# Reworking a minibinder for an SCP2 domain-containing protein

A largely helical patch, rich in methionine and edged with polar side chains, lies on the surface of an SCP2 domain-containing protein from Actinomycetota. A 74-residue minibinder covered it using its second and third helices. Nothing was tested in a lab: the structures and all effects on binding came from a model's predictions.

Target sequence: MRPAEQIDHDPRETPHMVKWLTQEWLDEFKRLAQSQPERPGASARMQYVVTGGPDGEVRYYWDLENGKLLDTRLGDLPDSEVVLTQSYEDALKIQKGDLDPNAAFMQGRVKVTGNMAKLMSLLPITNSPEYKQLQTEVLAITEF

Starting binder: SVLEKYRALVLRMARELPLLEELRRQFIEAAREARTNAELRAFIKMLLIKAKASGVGYEEYKREFEEEKEEERQ

A model of the two together, with the target as the first chain:
């Protein structure tokens, strides 16, 4: 804890970083995502599975309703509509912006099971400038 | 109908593009089960990404897609 009156308000002070794929990281993602516009029909309950990382398999989910992220949490969503499975290494490249997620899917680097139409209905979100800005903001606070 | 034109385009792209066989089956199955124009347009958009990346048929598929979207607006 830093005394507020002792801080010189240096604008170059390092922002607080949050460890990727933790519940704290998911909470920050959700907080940053609150500014995303409503998008009628862009709704999906999505399960993510990330394999082969330093802490083993990480499972988390998104509950998206009309473009708004209602919830994201470590664990399983029992009634998920689609499951996305990918390696830690590929997920890392996607998160850093080094691998396009659509290209990764078409290369077989993201395995999709369940309702593919629901997943594809989210393309307007992932291609939007608002989402790209969100990704930039999230990356800026993410510790790998 | 425009719906059936979209479905036919997805099926043709899925058969003609150099897709992994599992993905080919997934797109064919999804196209057959789709009930709305919005679903089929989303599939076409994803397949166009592959068409562009592979250099196979992109301009022809894109032109056909644009024509079908214009028909849908009428």
């Amino acid at each position: 804890m830093r005394p507020a009156e002792q801080i010189d308000h240096d604008p170059r002070e390092t922002p607080h970083m949050v460890k990727w794929l933790t519940q704290e990281w998911l909470d920050e993602f959700k907080r940053l995502a609150q500014s995303q516009p409503e998008r009628p029909g862009a709704s999906a309950r999505m399960q993510y599975v990330v394999t082969g990382g330093p802490d083993g398999e990480v499972r988390y989910y998104w509950d998206l309703e009309n473009g708004k992220l209602l919830d994201t949490r470590l664990g399983d969503l029992p009634d998920s509509e689609v499951v996305l499975t990918q390696s830690y290494e590929d997920a890392l490249k996607i998160q850093k912006g080094d691998l396009d997620p659509n290209a990764a899917f078409m290369q077989g680097r993201v395995k999709v099971t369940g309702n593919m139409a629901k997943l594809m209905s989210l393309l307007p979100i992932t291609n939007s400038p608002e989402y790209k800005q969100l990704q930039t903001e999230v990356l800026a606070i993410t510790e790998f | 109908s425009v719906l059936e034109k979209y479905r036919a385009l997805v099926l043709r792209m899925a058969r003609e593009l150099p897709l992994l066989e599992e993905l080919r089956r997934q797109f064919i199955e999804a196209a057959r089960e789709a009930r709305t124009n919005a679903e089929l347009r989303a599939f076409i958009k994803m397949l166009l990404i592959k068409a562009k990346a592979s250099g196979v048929g992109y301009e022809e598929y894109k032109r056909e897609f644009e024509e079908e979207k214009e028909e849908e607006r009428q």

At the start, binder L23, F27 and M46 gathered around target F105 and M106, while binder A42 and F43 met target M120. Each round altered the parent sequence, meaning the best design up to that point.

## Round 1: A30G and A42V

Binder A30, in helix 2, grazed target M116, and A42, in helix 3, rested on target M120. Changing them to glycine and valine was predicted to weaken binding greatly. G30 brushed target A117 and V42 added target L123 and P124, but binder K50 lost target M106. Glycine may have loosened its helix, or valine crowded the interface; neither was tried alone.

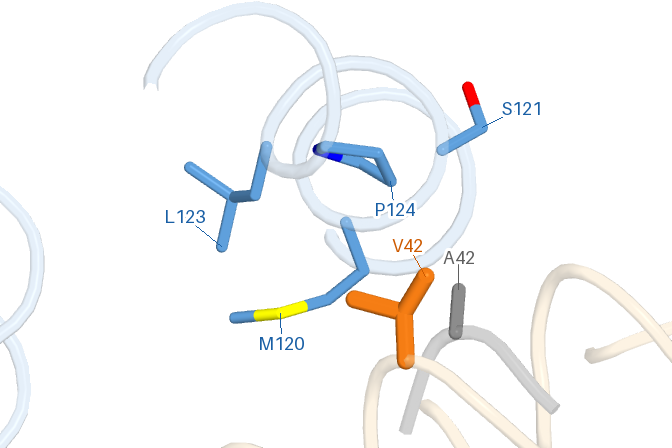
A42V near target M120, L123 and P124, with the old side chain gray, the new one orange and target residues blue. Each close-up shows one of several predicted models, with close polar atoms joined by dashes; the text counts only contacts that most of the models share.

## Round 2: K50P

Proline replaced binder K50, which lay against target M106 from helix 3. The change was predicted to strengthen binding and entered the parent sequence. P50 kept that contact, and binder I49 gained target A103. Proline usually strains helices, but here a compact, uncharged ring may have suited the neighboring methionine.

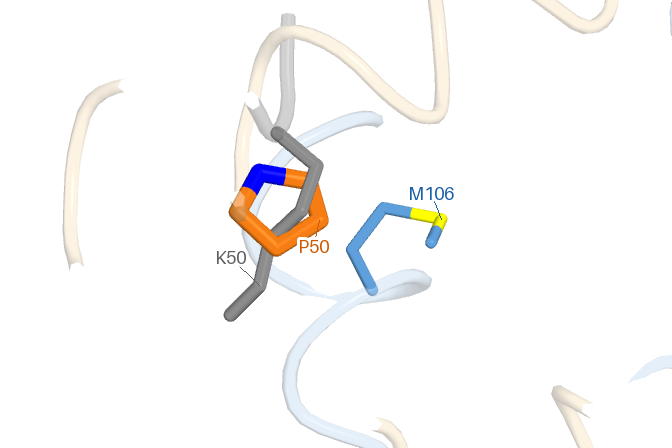
K50P beside target M106.

## Round 3: F43L

Binder F43, a helix 3 residue touching target A117 and M120, became leucine. Predicted binding weakened sharply. L43 retained only M120, suggesting that the aromatic ring filled space a smaller hydrophobic group could not.

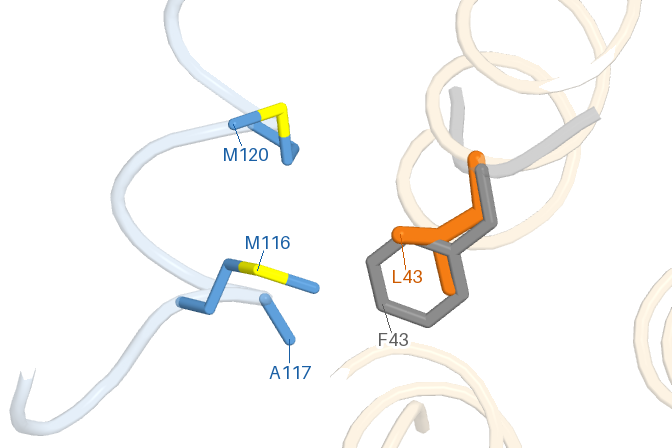
F43L with target M116, A117 and M120.

## Round 4: M46K

From helix 3, binder M46 reached target N102, F105, M106, M120 and L123. Lysine in its place was predicted to weaken binding severely. The binder could no longer be placed reliably, plausibly because burying a charge among mostly nonpolar side chains is costly.

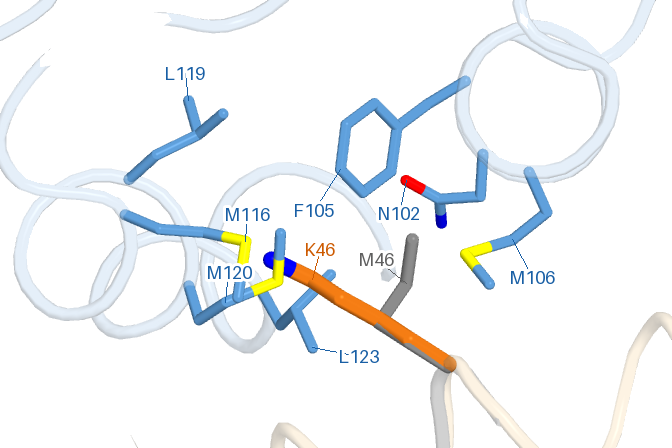
M46K laid onto the parent's pose, among target F105, M106, M120 and L123.

## Round 5: L20P

Binder L20, in a loop skimming target Q107 and G108, was changed to proline. Predicted binding stayed about level, and the parent sequence was retained. P20 lightly touched the same residues and target M106, so the loop apparently accommodated the rigid ring.

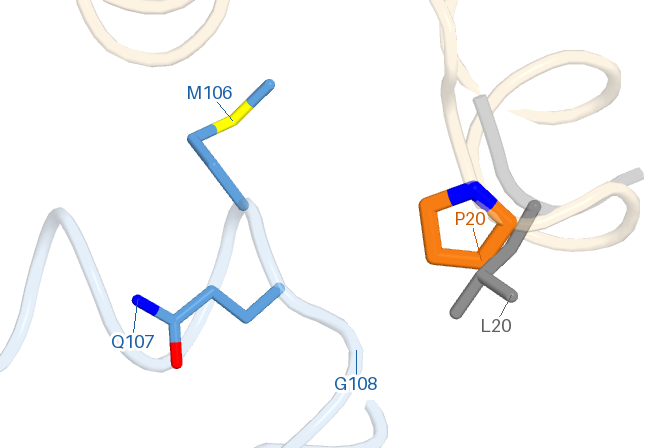
L20P near target M106, Q107 and G108.

## Round 6: L20Q and F27Y

Glutamine replaced binder L20 near target Q107 and G108, while tyrosine replaced F27, which met target F105, M106 and M116 from helix 2. Together they were predicted to weaken binding greatly. No dependable binding arrangement emerged. A hydroxyl forced into a greasy patch could explain this, though the loop change may have contributed.

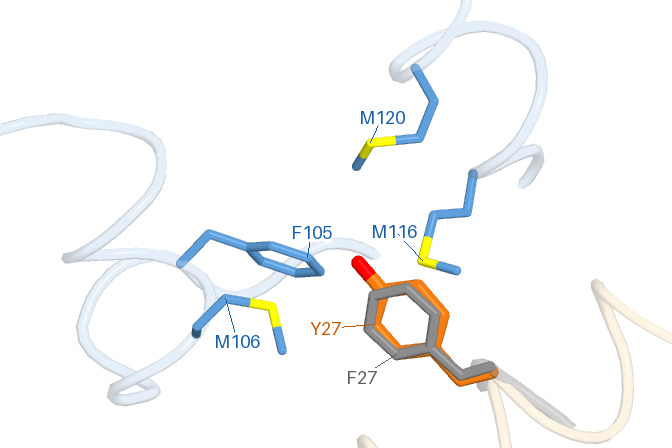
F27Y laid onto the parent's pose, with target F105, M106, M116 and M120.

## Round 7: Q26Y

Binder Q26, in helix 2, hydrogen-bonded to the backbone of target V112 and leaned on target M116. With tyrosine there, modelled binding was much weaker. The binder shifted, setting Y26 against target M120. Despite new contacts from binder L20 and L23, F27 lost target F105 and M116, and F43 lost target A117. The bulky ring probably unseated these phenylalanines.

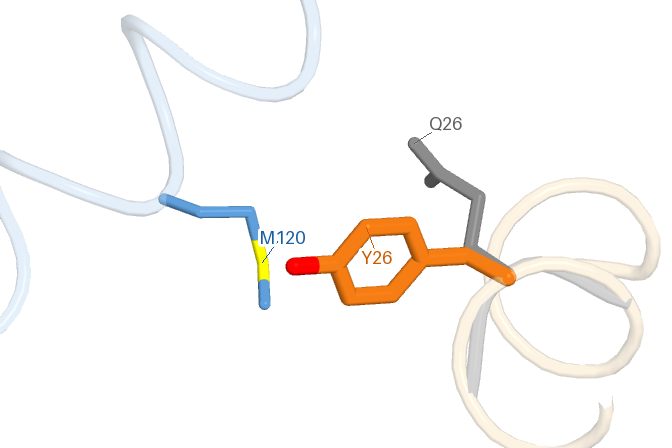
Q26Y by target M120, with the old binder laid onto the new pose.

## Round 8: Q26D

Aspartate was next to replace binder Q26, the partner of target V112 and M116. The prediction was a steep weakening of binding. D26 still touched M116 but lost the hydrogen bond, perhaps leaving an unpaired charge beside a nonpolar surface.

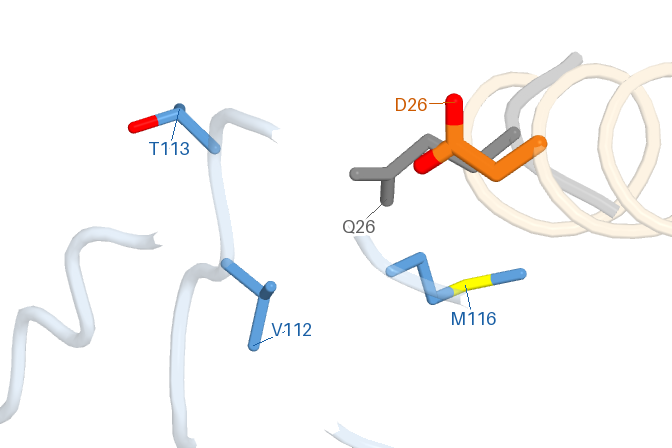
Q26D with target V112, T113 and M116.

## Round 9: E22Q and M46V

Binder E22, grazing target K111 from helix 2, became glutamine, and M46, nestled against target N102, F105, M106, M120 and L123, became valine. The pair was predicted to weaken binding substantially. Q22 made no lasting contact. V46 gained target P124 but lost N102, F105 and M120, and binder Q26 lost its hydrogen bond. Valine's short reach is a likely cause, although it was not isolated.

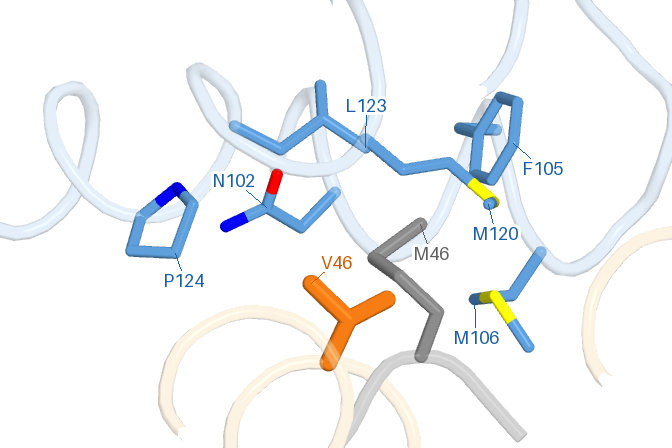
M46V among target N102, F105, M106, M120, L123 and P124.

## Round 10: L20S

Serine took the place of binder L20, at the fringe of target Q107 and G108. This was predicted to weaken binding. S20 had no persistent partner, and binder F27 lost target M116. Since proline was tolerated, a small polar residue may have left the loop too mobile.

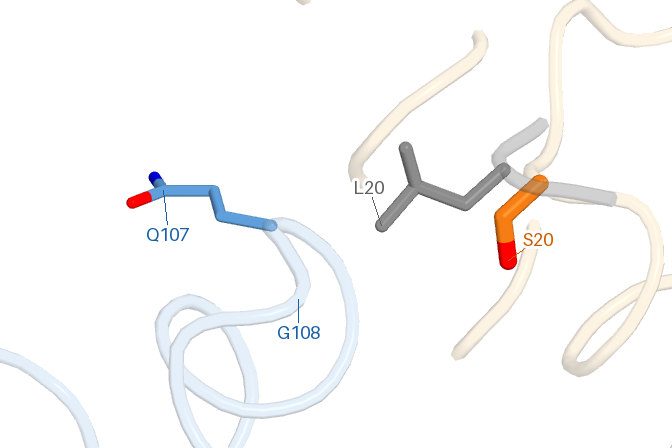
L20S near target Q107 and G108.

## Round 11: Q26M

Binder Q26, still bonded to the target V112 backbone and touching M116, became methionine. Predicted binding strengthened, and M26 joined P50 in the parent sequence. The hydrogen bond vanished, but M26 held target M116 as the binder shifted. Binder F27 and A30 gained target M120, and A42 gained target L123; meanwhile F27, F43 and M46 lost target M116, A117 and M120, respectively. A flexible nonpolar chain may have let the helices settle more comfortably.

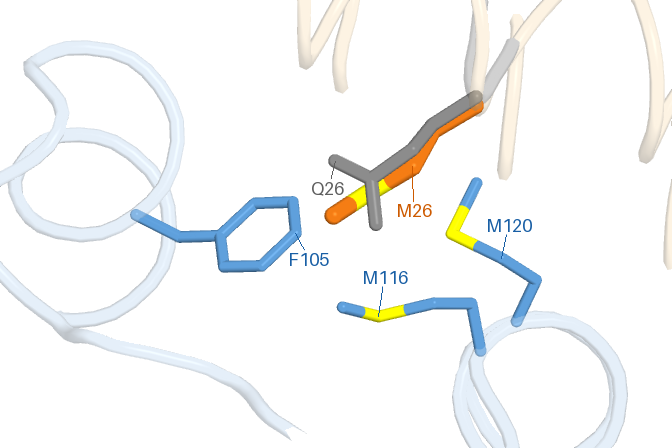
Q26M with target F105, M116 and M120, the old binder laid onto the new pose.

## Round 12: L19P and L20M

In the binder's loop, L19 brushed target M106, and L20 brushed target Q107 and G108. Substituting proline and methionine was predicted to weaken binding. P19 made no stable contact, while M20 only grazed M106. Such faint contacts explain little of the result.

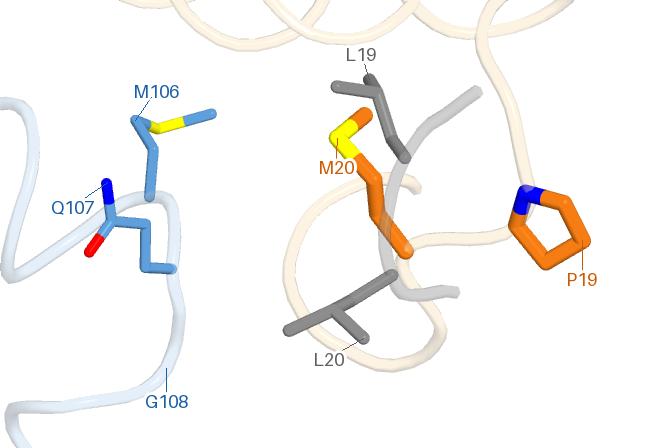
L19P and L20M near target M106, Q107 and G108.

## Round 13: K69L

Binder K69, in helix 4, had no regular contact with the target. Leucine left predicted binding essentially unchanged and was not kept. It found no partner either, as expected so far from the interface.

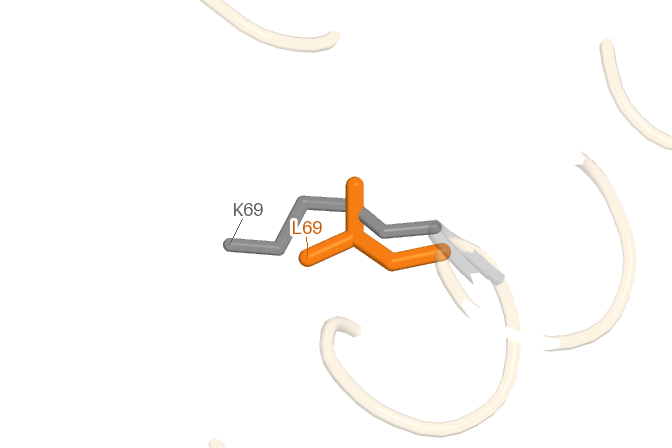
K69L, with no target residue close enough to draw.

## Round 14: E39W

Tryptophan replaced binder E39, a helix 3 residue that by now rested on target P124. Binding was predicted to weaken markedly. W39 met target S121 instead, and its large ring may have fitted this edge poorly.

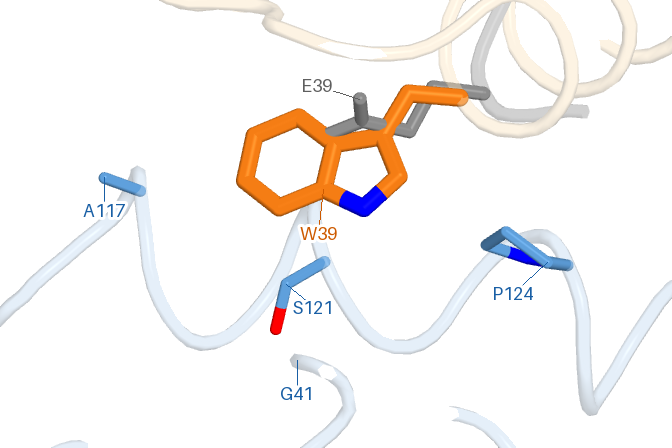
E39W with target A117, S121 and P124.

## Round 15: L20T and L23W

Binder L20, skimming target Q107 and G108, became threonine, and L23, lying on target F105 and M106 from helix 2, became tryptophan. Modelled binding came out far weaker. Yet T20 and W23 hydrogen-bonded to the target backbone at M106 and F105, respectively, and W23 spread to target M116, L119, M120 and L123. The binder moved, with A30 losing target M120 and A42 losing target L123 and P124. Tryptophan may have acted as a wedge, though threonine's share is unknown.

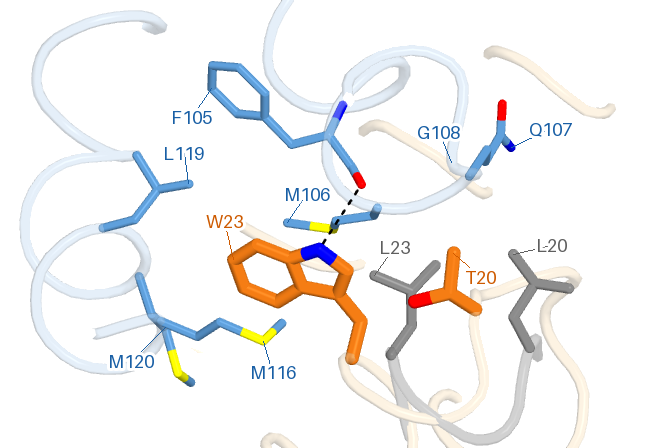
L20T and L23W among target F105, M106, Q107, M116 and M120.

## Round 16: M26V and A38E

Valine replaced binder M26, which touched target M116, and glutamate replaced A38, which touched target P124 from helix 3. The combination was predicted to strengthen binding, and both changes were carried forward. The old contacts survived, V26 added target M120, E38 formed a salt bridge with target R39, and binder K45 reached target N127. Charge pairing, snugger hydrophobic contact or both could be responsible.

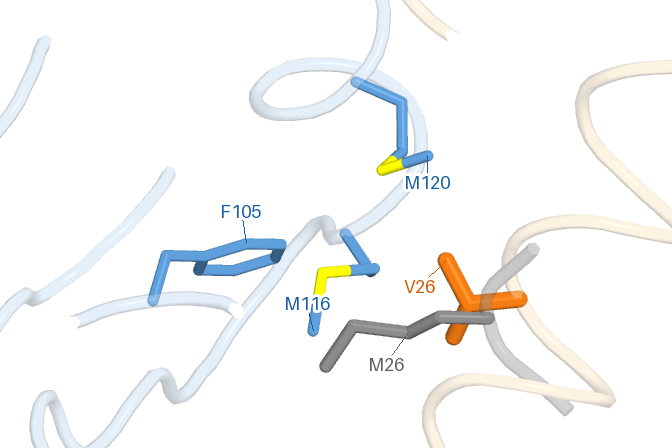
M26V with target F105, M116 and M120.

## Round 17: M46A

Binder M46, now contacting target N102, F105, M106 and L123, was trimmed to alanine. Predicted binding weakened drastically. A46 reached only L123, probably leaving a hollow in the middle of the interface.

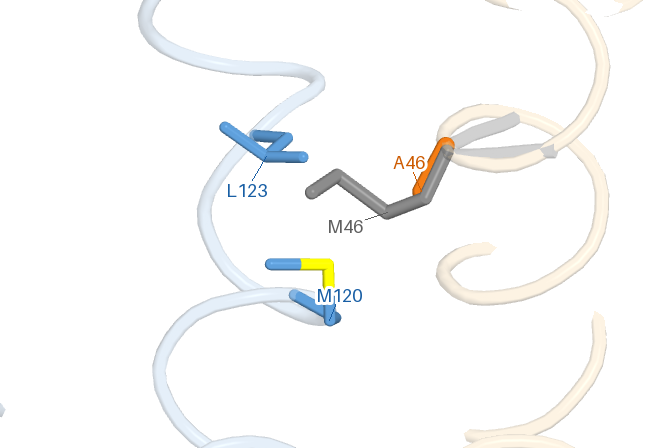
M46A by target M120 and L123, with the old binder laid onto the new pose.

## Round 18: M46Q

Glutamine replaced binder M46 amid the same target residues. It was predicted to weaken binding greatly, and the binder's placement became uncertain. Glutamine roughly matches methionine in length, so the site appeared to need nonpolar character as well as reach.

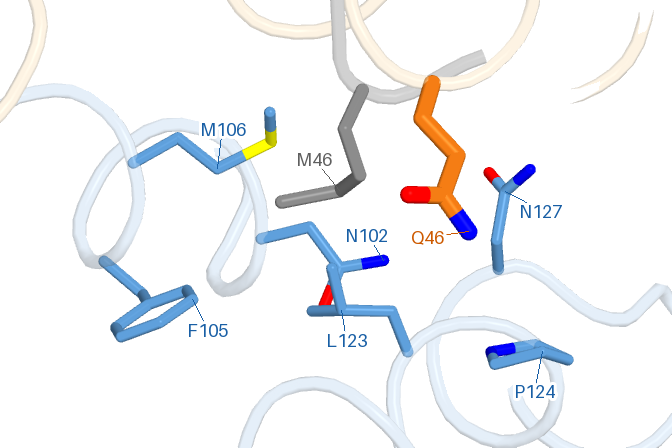
M46Q with target N102, F105, M106 and L123.

## The final design: Q26V, A38E and K50P

The best design came from round 16. It had a confidently modelled interface and was predicted to bind far more strongly than the starting binder.

Final sequence: SVLEKYRALVLRMARELPLLEELRRVFIEAAREARTNEELRAFIKMLLIPAKASGVGYEEYKREFEEEKEEERQ

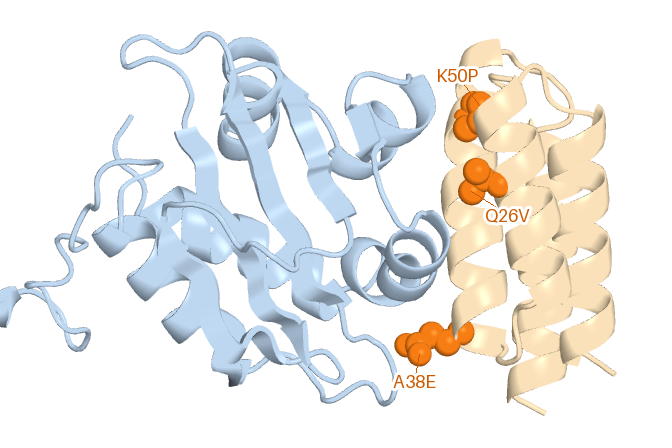
The whole final complex, with the target pale blue, the binder pale orange and side chains that differ from the start as orange spheres.

## What this target wants from a binder

The predictions favored a hydrophobic core, with binder L23, F27, F43 and M46 covering target F105, M106, M120 and L123. Position 46 preferred long, nonpolar methionine to lysine, glutamine or alanine, and position 43 preferred its aromatic ring to leucine. At position 26, facing target M116 and M120, the favored designs carried methionine or valine, while tyrosine and aspartate fared badly.

Around that core, the predictions favored proline at binder position 50 against target M106 and, together with V26, a glutamate at 38 within reach of target R39. Loop position 20 accepted leucine or proline more readily than serine. The things to avoid were polar groups in the core, shortened core side chains and oversized rings at the edges. Extra contacts did not ensure stronger predicted binding.